The target is a MerR family transcriptional regulator from Alphaproteobacteria, possibly a single domain of it: MQIGELSRRCGVSARMLRYYERQGLLRPDRTPAGYRQYHRADVVAVRRIVRLNRAGLTLTMIKRLLPCAHPTGAGFSPCPEFTDGVRRQLAEIDQRIAALTDSRRLLRSYLAEAETVPRAATRP

The starting design is a helical minibinder of 89 residues: REEAEDEIRYFAMLMSNRLELIAEDLAKGRIDREKFERRLRRMKEFMRRFFPEAVRKYGFKDEEEAERLFRRYLRKYAKDKALAIRVLR

The two are predicted to dock like this:
């Protein structure tokens, strides 16, 4: 099938499909005339990429995950390439959470200080 | 049959990506040579689990038929042909 049919079957724009190709998530064959040719397995692949991306995984992470997916079925079989990548991503997320937690703590302390001073300016 | 070949082609593309990522991690210093070799061994083990399942699920004649087709596509897709030949041994 050509890119237009893949786009319709997956609900993903042709532009996004070409972006997936640039990221190494798709590698279509070429016809003798040079056109991209997609197959049924590409439909399954695109749907999986979309599902994982909507679940919050970056395309970089998805690229590491897909090769570790169950070779012939829907399941998932973790592999060191994936688990090490997940650990790195989790560490980065933990750092962001810590920074946000510190910011929240600081703002709460400022609010608490402001609330210990009587409000004399707001009278009906 | 065409569907079976599609599944092998897609799996070979995924394995070419895995190979590229393992090589990239070595080149960027994320893993040392020892970890690189371990990941290649694990990749080979993972790939070999595919062939008996491909026979059962997609109806290949035998594992040799599925493996022969996989080898063809992995060599086609891999950017580092020498590394691909190495993991196919």
């Amino acid at each position: 099938m050509q890119i237009g049919e893949l786009s319709r079957r997956c609900g993903v724009s042709a532009r996004m499909l070409r972006y997936y190709e640039r990221q190494g998530l798709l590698r279509p064959d070429r016809t003798p005339a040079g056109y991209r040719q997609y197959h049924r397995a590409d439909v399954v692949a695109v749907r999986r990429i979309v599902r994982l991306n909507r679940a919050g995984l970056t395309l970089t992470m998805i690229k590491r995950l897909l090769p570790c997916a169950h070779p012939t079925g829907a399941g998932f079989s973790p592999c060191p390439e994936f688990t090490d990548g997940v650990r790195r991503q989790l560490a980065e997320i933990d750092q962001r959470i810590a920074a946000l937690t510190d910011s929240r703590r600081l703002l709460r302390s400022y609010l608490a200080e402001a609330e210990t001073v009587p409000r004399a300016a707001t009278r009906p | 049959r065409e569907e079976a070949e599609d599944e092998i082609r897609y799996f070979a593309m995924l394995m070419s990506n895995r190979l590229e990522l393992i090589a990239e991690d070595l080149a960027k210093g994320r893993i040392d040579r020892e970890k690189f070799e371990r990941r290649l061994r694990r990749m080979k083990e993972f790939m070999r689990r595919f062939f008996p399942e491909a026979v059962r699920k997609y109806g290949f004649k035998d594992e040799e038929e599925a493996e022969r087709l996989f080898r063809r596509y992995l060599r086609k897709y891999a950017k580092d042909k020498a590394l691909a030949i190495r993991v196919l041994r």

All structures and binding effects here come from calculation rather than experiment.

The binder's first helix runs from target H39 and A41, past the G24–R27 loop, to R64 and P67. Binder R9, R18 and D25 form salt bridges with target D29, E81 and R64, respectively. The second helix meets target C68, P71, T72, E81 and D84, and the third reaches R27 and D29. Every change below is to the binder.

## Design 1: D6E

D6E is predicted to be harmless. Both side chains rest against target H39 from the first helix, and the longer glutamate also nears the similarly charged target D29. With nothing clearly gained, D6 stays.

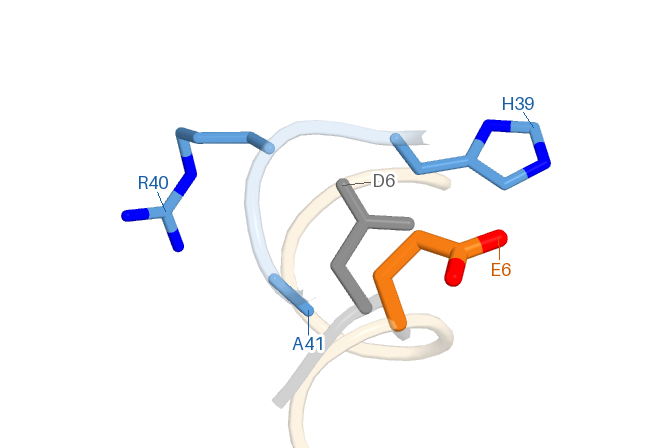
D6E beside target H39, R40 and A41, with the old side chain gray, the new one orange and target residues blue. Only one of the repeated predictions is pictured each time, with dashes for its possible hydrogen bonds; only those that persist from model to model count as bonds in the text.

## Design 2: D25E

D25E is predicted to bind worse. Aspartate pairs with target R64 late in the first helix, whereas with glutamate the binder cannot be placed reliably. The charge is unchanged, so this salt bridge may depend on the shorter reach. D25 stays.

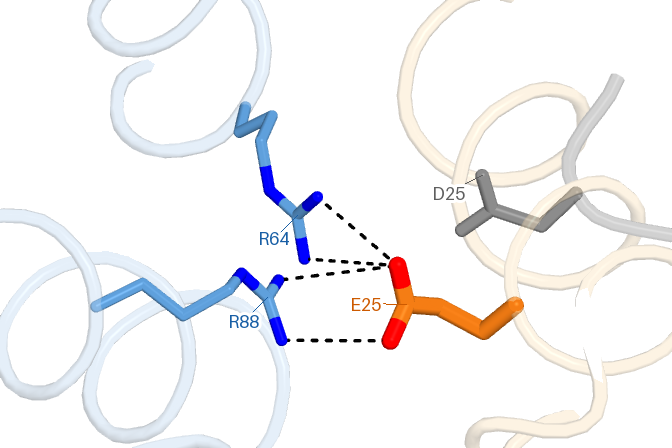
D25E with target R64 and R88.

## Design 3: M13F

M13F comes out ahead in the prediction. Methionine, midway along the first helix, touches only target R27, while phenylalanine also covers L25 and L26. The broad ring probably buries more of this loop. F13 enters the working design.

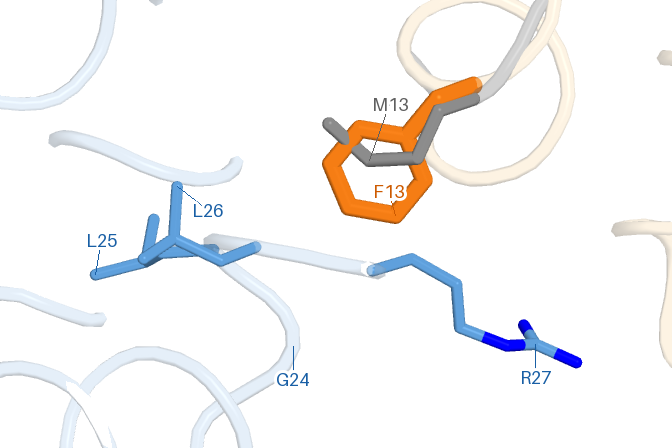
M13F with target G24, L25, L26 and R27.

## Design 4: F13Y+M15Q

F13Y+M15Q is more likely to bind, by the model. Tyrosine stays against target L26 and R27, trades L25 for G24, and hydrogen-bonds to the G24 backbone. Glutamine replaces methionine's nonpolar contact with target P67 by a hydrogen bond to its backbone. Either new bond could explain the gain, and both changes are kept.

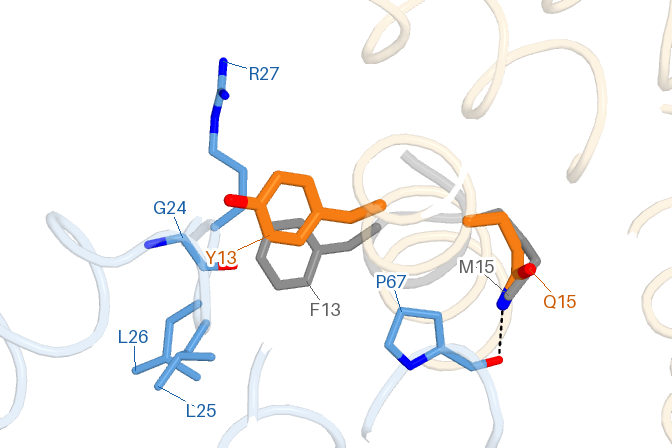
F13Y+M15Q with target G24–R27 and P67.

## Design 5: L14A+E53Q

L14A+E53Q is predicted to bind much worse. Binder L14 lies against target L66 and P67, and E53, on the second helix, against T72. The changed binder finds no dependable placement. Removing most of leucine's hydrophobic bulk seems the likelier cause, though the pair cannot be separated. Neither is kept.

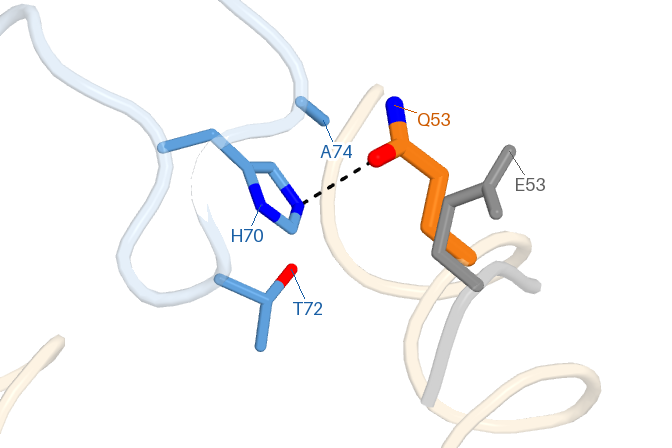
E53Q with target H70, T72 and A74.

## Design 6: R42F

R42F is predicted to be helpful. Arginine on the second helix contacts target P80, and phenylalanine reaches both C79 and P80. An uncharged ring plausibly suits this cysteine and proline surface better than a flexible, charged chain. The working design takes F42.

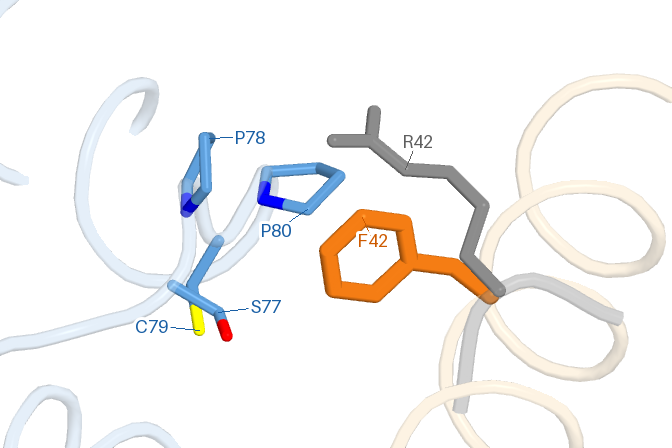
R42F with target S77, P78, C79 and P80.

## Design 7: E53W

E53W comes out level in the prediction. Tryptophan keeps glutamate's contacts with target P71 and T72 and adds H70. Touching more of this loop evidently need not help, and E53 remains.

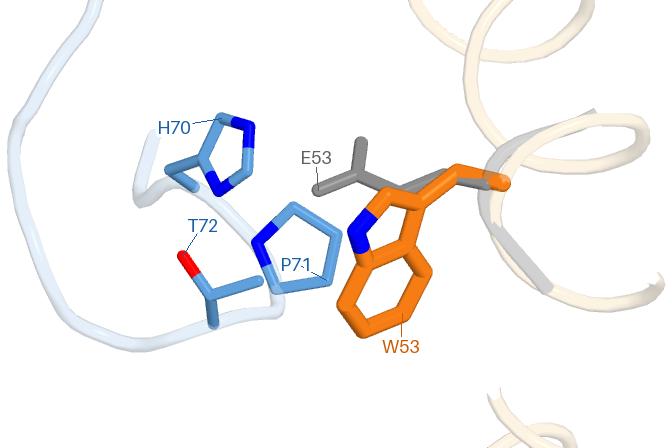
E53W with target H70, P71 and T72.

## Design 8: E2M

E2M is about as likely to bind as the working design, by the model. Glutamate at the tip of the first helix leans on target H39, while methionine has no lasting partner. That contact appears dispensable, but the change is not adopted.

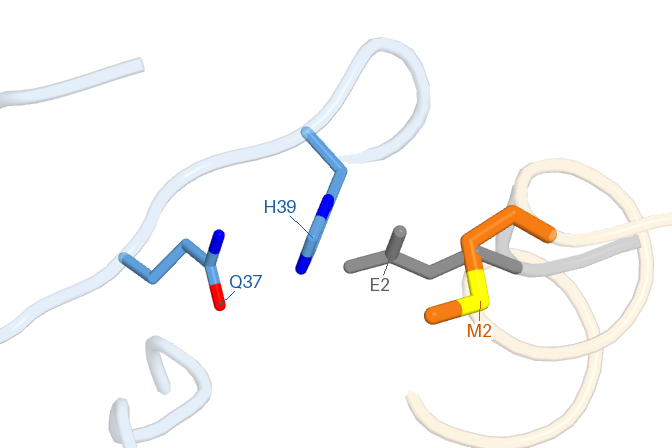
E2M with target Q37 and H39.

## Design 9: R18E

R18E falls far behind in the prediction. Arginine lies along target P67 and forms a salt bridge with E81. With glutamate, the model settles on no trustworthy arrangement, probably because the charge reversal turns attraction to E81 into repulsion. R18 stays.

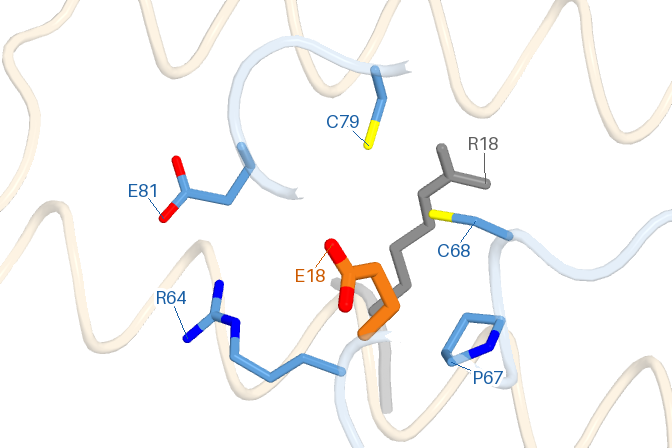
R18E with target R64, P67, C68, C79 and E81.

## Design 10: Q15S+L21V

Q15S+L21V is much less likely to bind, by the model. Serine loses glutamine's hydrogen bond to the target P67 backbone, presumably for lack of reach. Valine keeps leucine's contact with target R64 and adds E81, but is less favorable in a helix. Binder F46 also loses target P67 and C68. Either change could be responsible, and both are dropped.

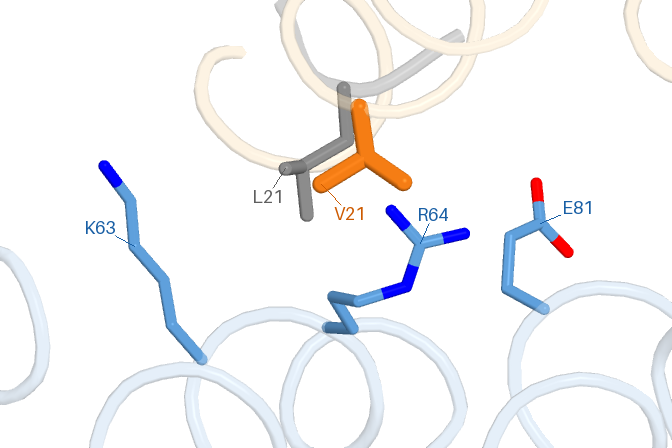
L21V with target K63, R64 and E81.

## Design 11: E3S

E3S is predicted to bind about equally well. Glutamate touches target H39 and hydrogen-bonds to the R40 backbone, while serine only grazes R40. The start of the first helix again seems tolerant. E3 is retained.

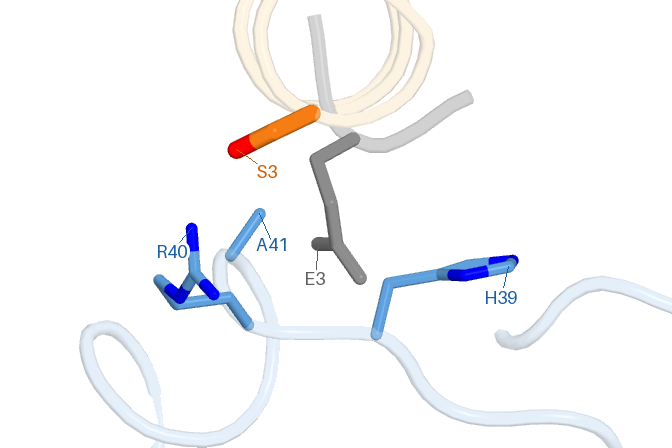
E3S with target H39, R40 and A41.

## Design 12: Y58F

Y58F is predicted to bind better. Tyrosine on the second helix just brushes target P71, whereas phenylalanine settles against T72. Binder E53 also gains a hydrogen bond to target T72, and binder E3 one to target H39. Shedding the hydroxyl may let the ring sit closer to the loop. F58 joins the working design.

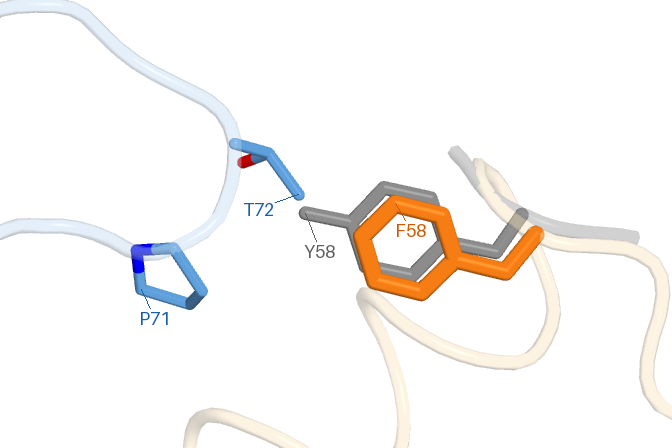
Y58F with target P71 and T72.

## Design 13: Y13F

Y13F comes out behind in the prediction. Phenylalanine still covers target G24 and R27 and adds L26, but the hydrogen bond to the G24 backbone disappears, as do binder E3's contacts with target H39 and R40. This isolates the hydroxyl and suggests it contributed to the gain in design 4. Y13 stays.

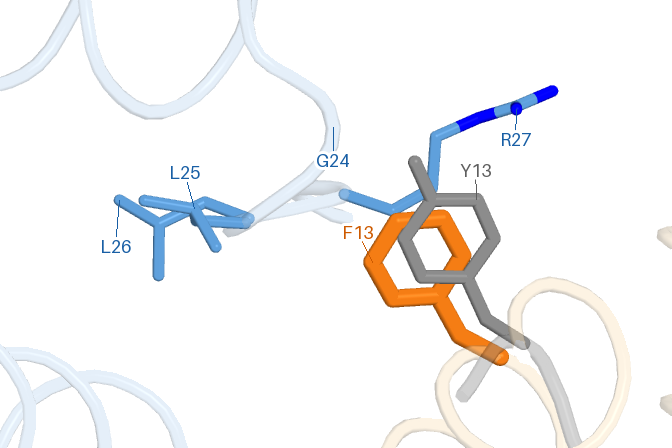
Y13F with target G24, L25, L26 and R27.

## Design 14: Y10V

Y10V is predicted to be very harmful. Tyrosine on the first helix spans target A41 and A45 and hydrogen-bonds to the L25 backbone. Valine keeps only A41, and a new salt bridge between binder R9 and target D42 does not compensate. The site probably needs tyrosine's size, its hydroxyl or both, and Y10 is kept.

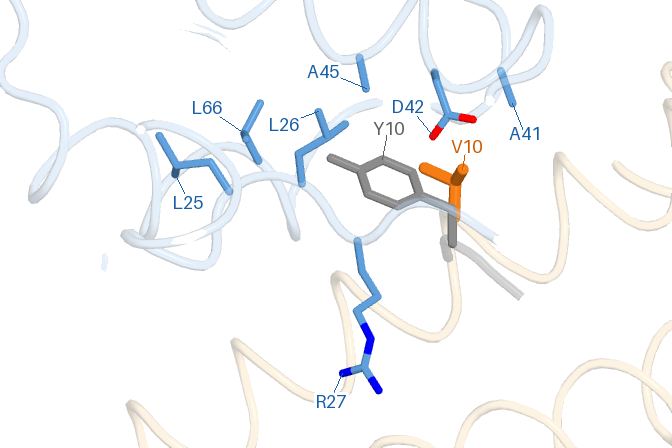
Y10V with target L25–R27, A41, D42, A45 and L66.

## Design 15: D6A

D6A leaves predicted binding essentially unchanged. Alanine still touches target H39 and removes a negative charge near target D29 and D42. Binder R9, however, loses its contacts with target R27 and D29, which may offset that relief. The working design keeps D6.

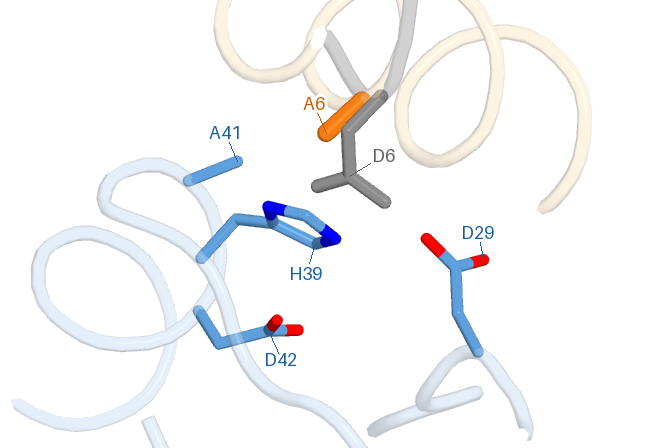
D6A with target D29, H39, A41 and D42.

## Design 16: L14H+K35E

L14H+K35E is less likely to bind, by the model. Histidine keeps leucine's contacts with target L66 and P67, and position 35, on the second helix, has no regular partner in either form. A polar ring may suit this hydrophobic patch poorly, though the charge reversal could also matter. Neither change is carried forward.

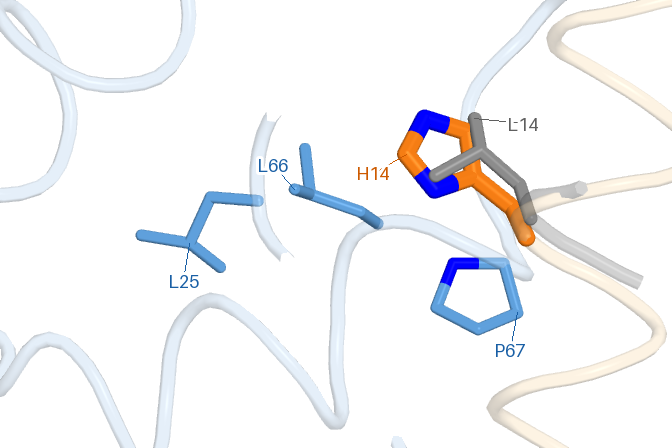
L14H with target L25, L66 and P67.

## Design 17: E7N

E7N is predicted to bind worse. Glutamate on the first helix rests against target A41, which the shorter asparagine hardly reaches. Binder E2 and E3 also lose target H39, though E3 gains a salt bridge with target R40. Reduced reach or weaker helix formation may be the cause. E7 stays.

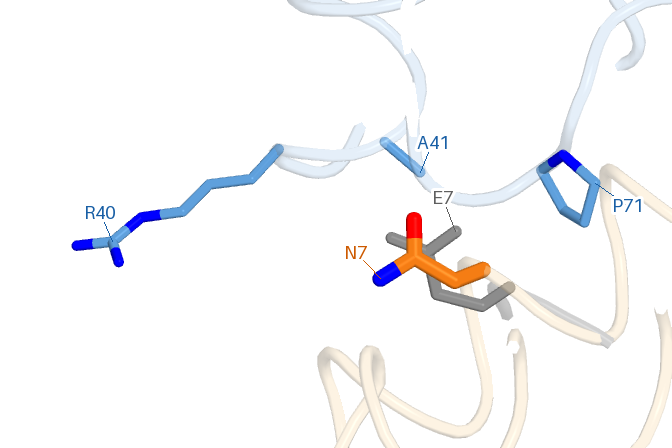
E7N with target R40, A41 and P71.

## The final design

The best design is design 12, which carries M13Y+M15Q+R42F+Y58F. It is predicted to bind far better than the start, with a confidently modelled interface.

Its sequence is: REEAEDEIRYFAYLQSNRLELIAEDLAKGRIDREKFERRLRFMKEFMRRFFPEAVRKFGFKDEEEAERLFRRYLRKYAKDKALAIRVLR

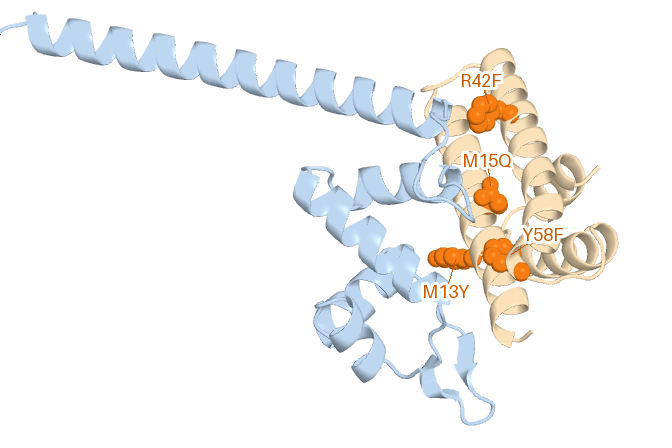
The final complex, with the target pale blue, the binder pale orange and side chains that differ from the start as orange spheres.

## What this target wants

The predictions favor a first helix that combines bulk with hydrogen bonds to the target's backbone: binder Y10 to L25, and Y13 to G24. They also favor binder R18 opposite target E81, the short acid D25 opposite target R64, and E7 against target A41. Binder L14 on target L66 and P67, Q15 at the P67 backbone and L21 on R64 look worth keeping, although each was changed only as part of a pair.

On the second helix, the model prefers phenylalanine at 42, over target C79 and P80, and at 58, against target T72. Binder positions 2, 3, 6 and 53 tolerate the single changes tried.

The predictions argue against reversing the charge at 18, lengthening the acid at 25, shrinking 7 or 10, and removing the hydroxyl at 13. Less certainly, they disfavor a small or polar side chain at 14.